Substitutions in a minibinder against the PPP1R3B CBM21 domain

The starting design was a 90-residue minibinder, modelled with its strands and a proline-rich loop lying against the CBM21 domain of human protein phosphatase 1 regulatory subunit 3B. All structures and effects on binding here were a prediction model's presumably reasonable guesses, not measurements.

Target sequence: RNRLQADHVCLENCVLKDKAIAGTVKVQNLAFEKTVKIRMTFDTWKSYTDFPCQYVKDTYAGSDRDTFSFDISLPEKIQSYERMEFAVYYECNGQTYWDSNRGKNYRII

Starting design: MLRLRFELINAETGEILEEKEAEIDPSKYSSEEEFLAALYEKAKAVAGDVKKVLVVVSDPNKPPPSQGRALFDLEKGEVIEATEPFKSLN

This is the structural model for those sequences.
């Protein structure tokens, strides 16, 4: 879907593997130092873990966006009524930005 | 007034029974227990045959976790668990 209002950070793509989820995140290139993390729950936000994303080197000089990647292992079992979902966190210049899919988060089926 | 998102989930299957956004006046509730009682009645109203309902309440304008969750046993009339974020309606 088109993400016109994810100005500073957005999930670019995401692939469900056998026991993991992997994907990429695009961020606005606002500063040299950037922190990108995936905040993920395995129990419908009873608890959560922040997983760091890794910077992906890009050959395109002058790009106004940087790419980060993640590959996160998923638990084999969760309660049948619990959900796994995540949001994307981007910190730059002391400012924090989120892609939470407009408050719905990204649900892992 | 807060605009919150409510999801009511069959706690036996994971099926979403109802999902909606509503405007909530926090001054209507004098306590967390009063708010939980209102959620219980809502869960009971949509449950049909369902014996346990998970209610997830969130603020779509805030990063997760933004509100809370409560698990109701409708057969016994009990709250099995509820998170502290329900106090944070203000």
């Amino acid at each position: 879907r088109n993400r016109l209002q994810a100005d500073h950070v957005c999930l670019e793509n995401c692939v469900l593997k056998d026991k993991a989820i992997a994907g990429t995140v695009k961020v606005q290139n606002l500063a040299f130092e950037k922190t990108v993390k995936i905040r993920m729950t395995f129990d419908t936000w009873k608890s959560y873990t922040d997983f760091p994303c890794q910077y992906v080197k890009d050959t395109y000089a002058g790009s106004d966006r940087d790419t980060f990647s993640f590959d996160i292992s998923l638990p084999e079992k969760i309660q049948s009524y619990e959900r796994m979902e995540f949001a994307v966190y981007y910190e730059c210049n002391g400012q924090t930005y989120w892609d939470s899919n407009r408050g719905k988060n990204y649900r892992i089926i | 007034m807060l605009r919150l998102r409510f999801e009511l989930i069959n706690a036996e299957t994971g099926e979403i029974l109802e999902e909606k956004e509503a405007e909530i006046d926090p001054s209507k509730y004098s306590s967390e227990e009063e708010f939980l009682a209102a959620l219980y009645e809502k869960a009971k109203a949509v449950a049909g045959d369902v014996k346990k309902v998970l209610v997830v309440v969130s603020d779509p304008n805030k990063p997760p976790p933004s509100q809370g969750r409560a698990l109701f046993d409708l057969e016994k009339g009990e709250v099995i668990e509820a998170t502290e974020p329900f106090k944070s309606l203000n």

In the binder's loop, Pro63 rested on target Trp98 and Pro65 on target Trp45 and Tyr48. Between them, Pro64 lay against target Trp45, Ala87, Trp98 and Asn105, with a hydrogen bond between its backbone and target Arg39. Binder Arg69 hydrogen-bonded to the backbone of target Asp43 and Thr44 and paired with target Glu82. Further salt bridges joined binder Glu7 to target Arg83 and Arg107, and binder Glu81 to target Lys46. Each trial was compared with the template, meaning the best design up to that point. Substitutions always refer to the binder.

In trial 1, Gly14Glu was predicted to be detrimental to binding. Gly14, in the binder's second strand, had only grazed target Ser80 and Tyr81. With glutamate there, the binder could not be placed reliably, so no contacts were available to explain the loss. The starting design remained the template.

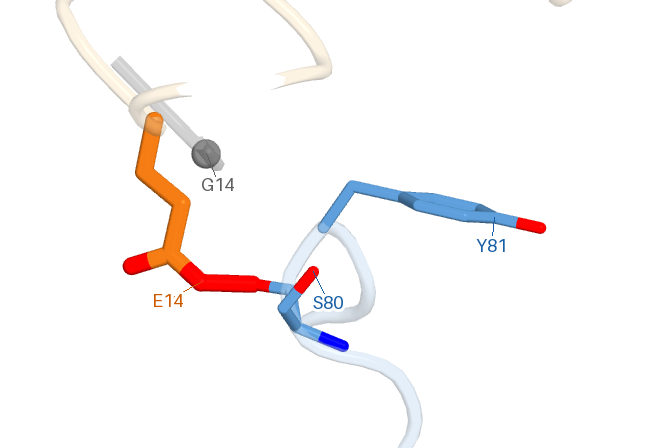
Gly14Glu beside target Ser80 and Tyr81, with the old residue in gray, the new one in orange and target residues in blue. Each close-up shows one of several predicted models, with close polar atoms joined by dashes; a bond that most other predictions lack is treated as absent in the text.

Trial 2 evaluated Glu7Asp, Lys62Gln and Ser66Pro. This binder was predicted to bind more strongly than the template, and all three substitutions were carried forward. In its first strand, the shorter Asp7 kept the salt bridge to target Arg107 but not to Arg83, which now met binder Ile9, Gly14 and Ile16. In the binder's loop, position 62 made no lasting contact before or after, while Pro66 gained one with target Trp45. Proline suits an aromatic face and stiffens a loop, but no single substitution could be credited.

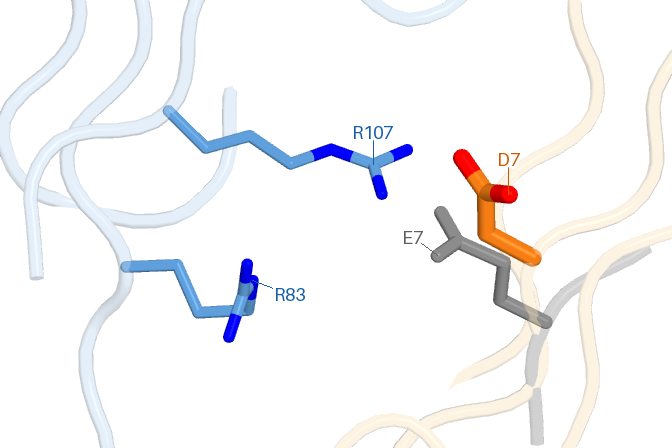
Glu7Asp with target Arg83 and Arg107.

The prediction for trial 3, Glu19Trp, was a setback, and the template stood. Glu19, in the binder's second strand, had formed a salt bridge with target Arg107, whereas tryptophan found no stable partner. Binder Asp7 also lost its bridge to that arginine. This basic patch seemed better served by a carboxylate than by a large neutral ring.

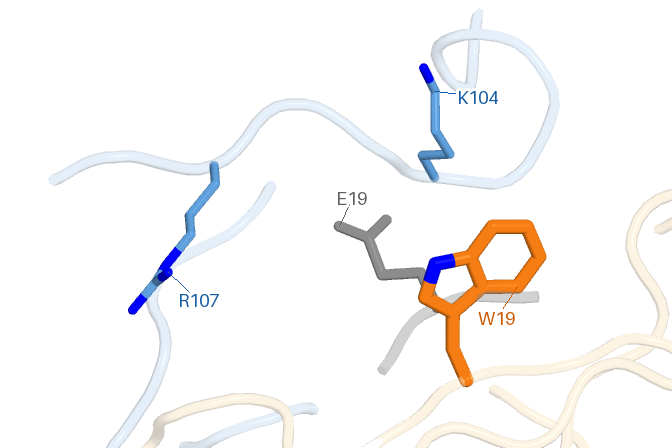
Glu19Trp with target Lys104 and Arg107.

As far as modelled binding went, Thr13Ile in trial 4 was beneficial, and it entered the template. The loop threonine had brushed target Ser80 and Tyr81, and isoleucine only brushed Ser80, so direct contact did not explain the gain. The pose shifted, however: binder Arg5 gained a salt bridge with target Glu85, and binder Asp7 switched from target Arg107 to Arg83. The benefit may have come from this reseating.

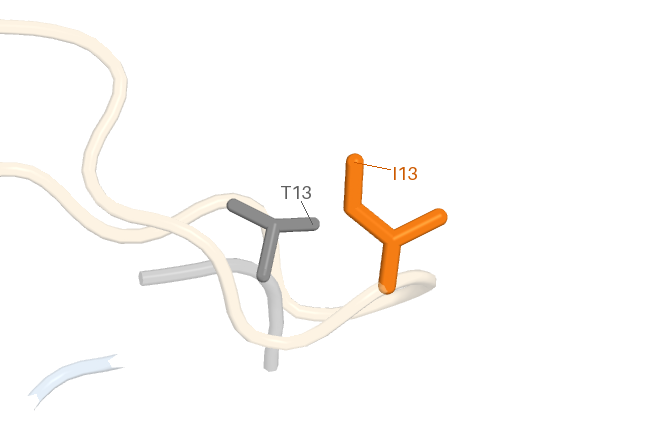
Thr13Ile, with the old binder laid onto the new pose and no target residue near enough to draw.

Trial 5 evaluated Pro64Tyr, Pro65Ala and Glu81Lys. This binder was predicted to bind far more weakly than the template, had no dependable pose, and was dropped. The two prolines had covered target Trp45, Tyr48, Ala87 and Trp98, and Glu81, in the binder's fifth strand, had paired with target Lys46. A looser, ill-fitting loop or the meeting of two lysines could each have hurt, and the trial did not separate them.

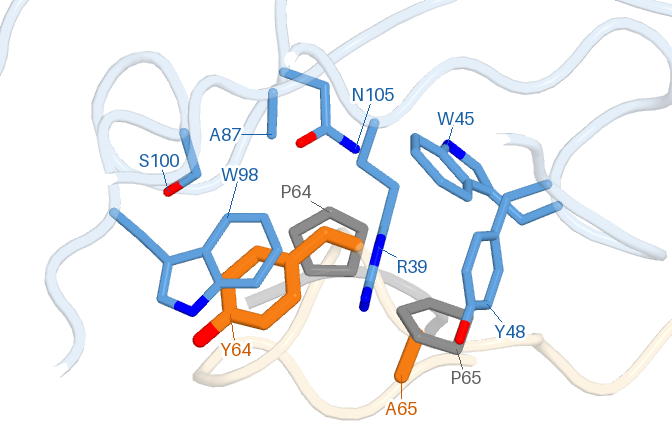
Pro64Tyr and Pro65Ala among target residues including Arg39, Trp45, Tyr48 and Trp98.

Trial 6, combining Leu39Ile, Pro66Arg and Glu81Tyr, amounted to a large predicted setback and was not kept. Leu39, in the binder's first helix, had made no consistent target contact, but Pro66 had rested on target Trp45 and binder Glu81 had bridged to target Lys46. The new complex was too uncertain to read. The two interface substitutions were the likelier causes, though a disturbed helix could not be excluded.

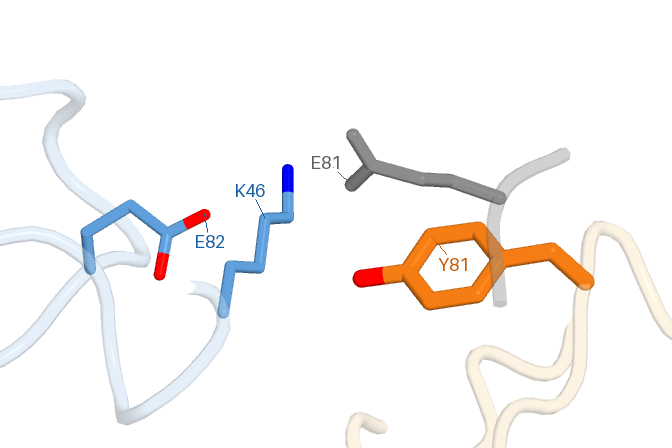
Glu81Tyr with target Lys46 and Glu82.

For predicted binding, Ile9Leu in trial 7 was probably detrimental, so isoleucine stayed. Both side chains reached target Tyr81 from the first strand. Around that tyrosine, binder Ile13 and Glu81 gained contacts, while binder Leu71 lost its packing and Gly14 its backbone hydrogen bond. Beta-branched isoleucine may have suited the strand better, but this exchange of contacts gave no clear explanation.

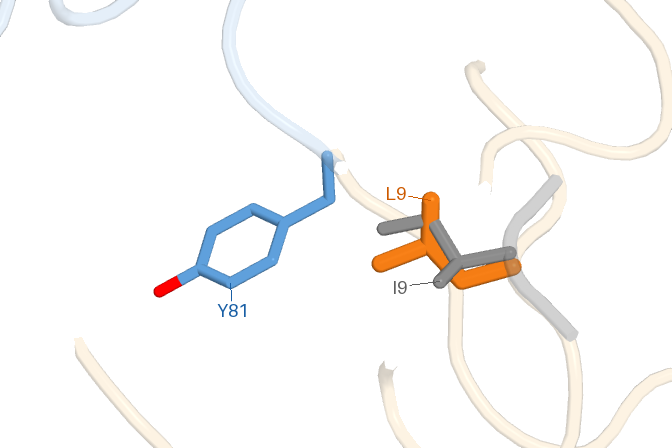
Ile9Leu with target Tyr81.

Trial 8 evaluated Gly14Glu on the current template. This binder was expected to bind more strongly and became the new template. By now the glycine had backbone hydrogen bonds to target Ser80 and Tyr81. Glutamate kept the first and traded the second for packing against the tyrosine. Replacing a flexible glycine may also have steadied the strand. The same substitution had hurt in trial 1, which suggested that its value depended on the intervening substitutions and the shifted pose.

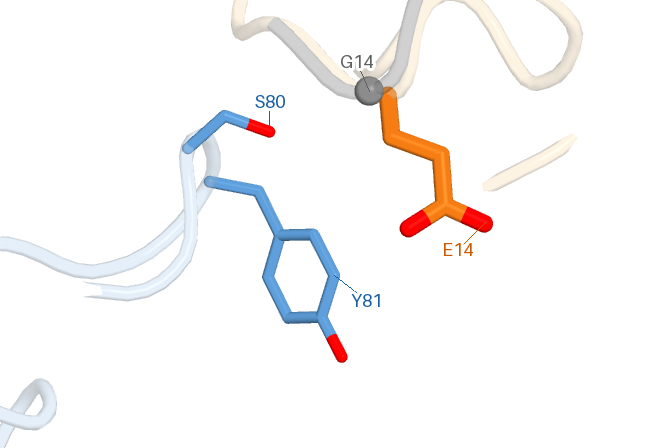
Gly14Glu with target Ser80 and Tyr81.

In trial 9, Leu71Val came out as a computed setback, and leucine was retained. From the fourth strand, leucine had pressed against target Tyr81, which valine, one carbon shorter, scarcely reached. Binder Thr83 also came off target Lys46, and a new salt bridge from binder Glu21 to target Lys104 did not compensate. The position appeared to need enough hydrophobic reach to cover the ring.

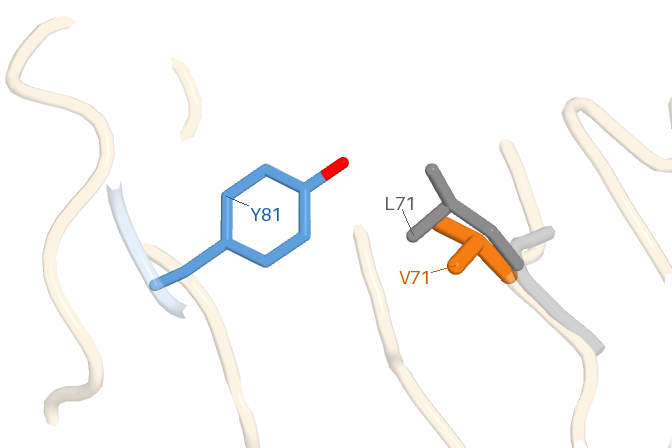
Leu71Val with target Tyr81.

As far as predicted binding went, Pro64Val in trial 10 was highly detrimental, and it was discarded. Valine still touched target Trp45, Ala87 and Trp98, but the backbone hydrogen bond to target Arg39 gave way to simple packing, and binder Pro63 left Trp98. A hydrophobic side chain of similar size was evidently not enough. The proline ring probably held the backbone in a shape that served both the hydrogen bond and its neighbor.

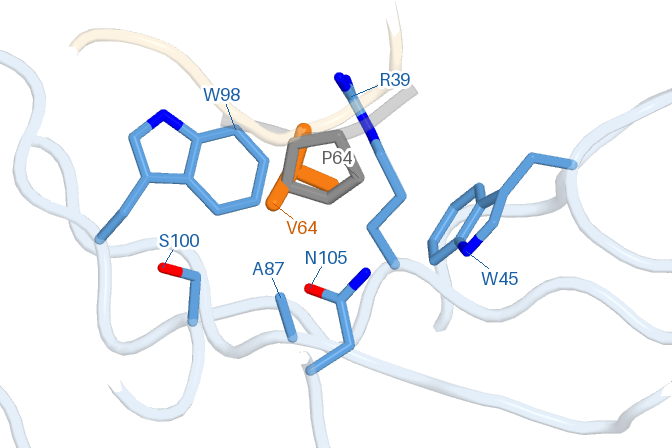
Pro64Val among target residues including Arg39, Trp45, Ala87 and Trp98.

Trial 11 evaluated Pro66Ile. This binder was modelled as binding far more weakly than the template, which stayed in place. Isoleucine lay on target Trp45 as proline had, but the loop's other contacts changed. Binder Pro64 lost its hydrogen bond to target Arg39 and its contact with Trp45, and binder Pro65 met both residues instead. Here too, proline seemed to matter for the shape it gave the loop.

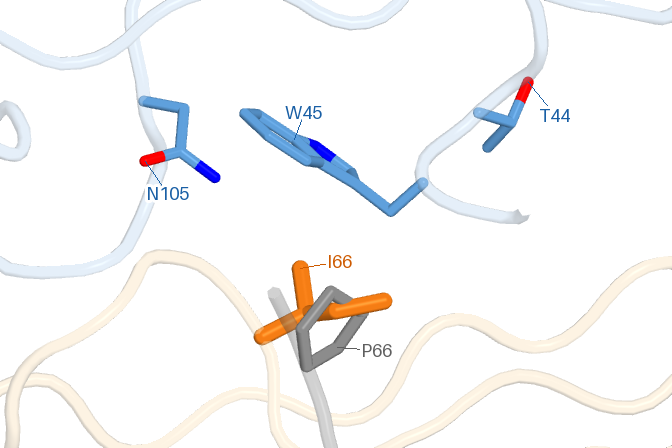
Pro66Ile with target Thr44, Trp45 and Asn105.

The computed result of trial 12, Arg69Phe, was a large setback, so arginine was kept. From the fourth strand it had hydrogen-bonded to the backbone of target Asp43 and Thr44 and bridged to target Glu82, despite the like charge of target Lys46 nearby. Phenylalanine kept only the packing on Lys46, and binder Ile9, Ile16 and Leu54 lost contacts too. With neither charge nor hydrogen-bond donors, the ring presumably could not replace this polar anchor.

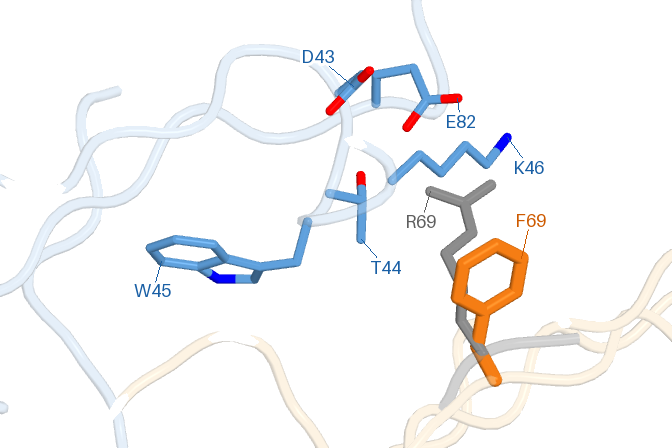
Arg69Phe with target Asp43, Thr44, Trp45, Lys46 and Glu82.

In terms of expected binding, Arg3Trp in trial 13 was neutral, and the template was unchanged. The first-strand arginine had hydrogen-bonded to the backbone of target Gly103 and leaned on target Lys104. Tryptophan lay against both without the hydrogen bond, and binder Glu21 gained a salt bridge to Lys104. The gains and the loss apparently balanced.

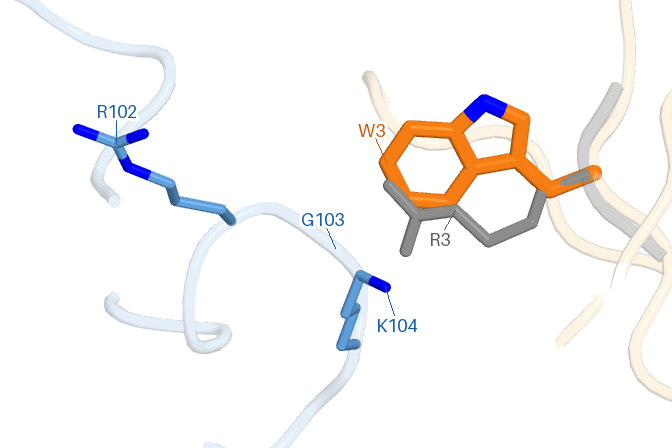
Arg3Trp with target Arg102, Gly103 and Lys104.

Trial 14 evaluated Glu14Leu. This binder was predicted to bind about as strongly as the template, and glutamate stayed. Leucine preserved the backbone hydrogen bond to target Ser80 but not the packing on target Tyr81. Neither that packing nor the negative charge therefore seemed essential, and the gain in trial 8 may have owed more to removing glycine.

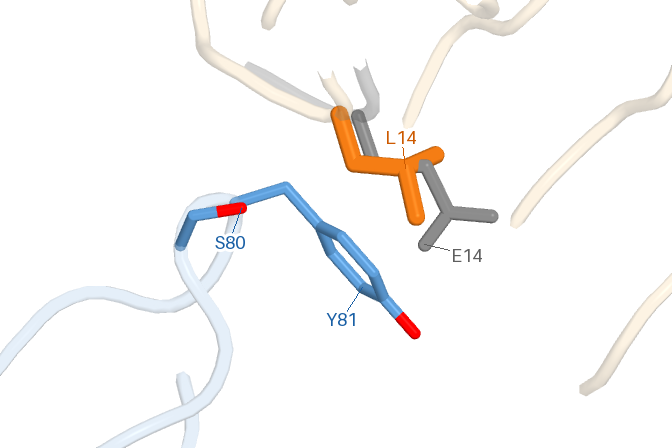
Glu14Leu with target Ser80 and Tyr81.

Trial 15 combined Arg5Tyr, Ile13Ser and Glu14Gln, and the prediction was a large setback. None was kept. Arg5, in the binder's first strand, had bridged to target Glu85 and lain against target Arg107, while tyrosine made no lasting contact. Ser13 lost isoleucine's light touch on target Ser80, and Gln14 hydrogen-bonded to target Arg107 and the Ser80 backbone. Binder Ile9 and Ile16 both left target Tyr81. The lost salt bridge and packing were plausible causes, but no one substitution could be blamed.

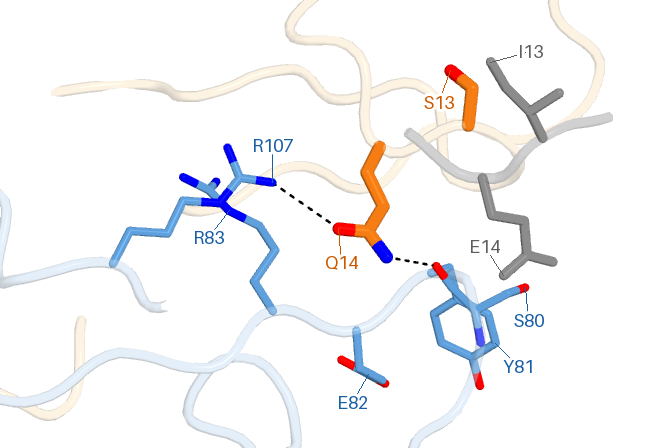
Glu14Gln and Ile13Ser with target Ser80, Tyr81, Glu82, Arg83 and Arg107, the old binder laid onto the new pose.

As far as computed binding went, Ile16Glu in trial 16 was detrimental, and it was not adopted. The second-strand isoleucine had packed against target Tyr81 and Arg83. Glutamate held neither, although it might have paired with the arginine, and binder Leu17 took over those contacts. Binder Asp7 also lost its bridge to target Arg83. This spot seemed to prefer nonpolar packing to another charge.

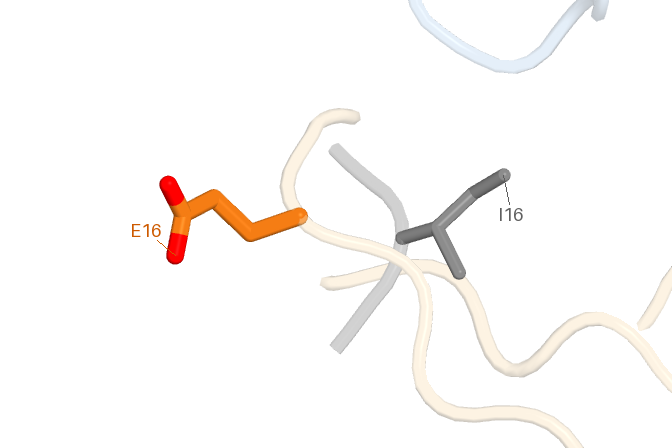
Ile16Glu, with the old binder laid onto the new pose and no target residue close enough to show.

The best design overall was the template from trial 8, carrying Glu7Asp, Thr13Ile, Gly14Glu, Lys62Gln and Ser66Pro. It was predicted to bind far better than the starting design, and its interface was modelled with confidence.

Final design: MLRLRFDLINAEIEEILEEKEAEIDPSKYSSEEEFLAALYEKAKAVAGDVKKVLVVVSDPNQPPPPQGRALFDLEKGEVIEATEPFKSLN

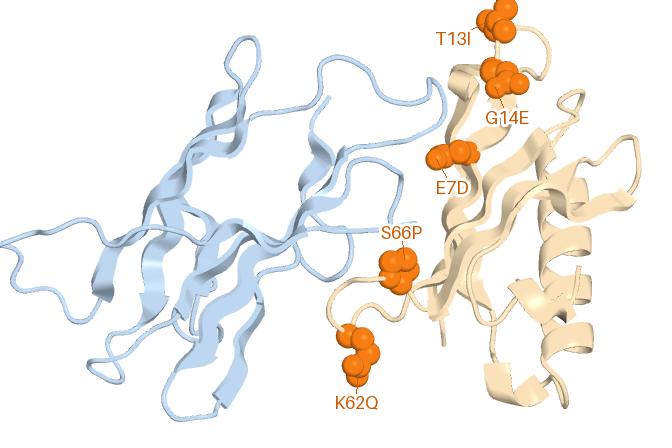
The whole final complex, with the target in pale blue, the binder in pale orange and side chains that differ from the start as orange spheres.

The predictions favored a binder that laid a stiff run of prolines, at positions 63 to 66, over target Trp45, Tyr48 and Trp98, with the Pro64 backbone bonded to target Arg39. They favored arginine at binder position 69 to engage target Glu82 and the backbone of Asp43 and Thr44. Around target Tyr81 they preferred nonpolar side chains of suitable reach, namely binder Ile16, Leu71 and probably Ile9. Acidic binder residues at 7 and 19 matched target Arg83 and Arg107. Binder Glu81 and Arg5 complemented target Lys46 and Glu85, though neither was tested alone.

Isoleucine was favored over threonine at binder position 13, apparently through the pose, and in that setting position 14 accepted glutamate or leucine. Position 3 likewise accepted arginine or tryptophan. The predictions argued against replacing binder Pro64 or Pro66 even with other hydrophobic residues, swapping Arg69 or Glu19 for aromatics, shortening Leu71, or putting an acid at position 16.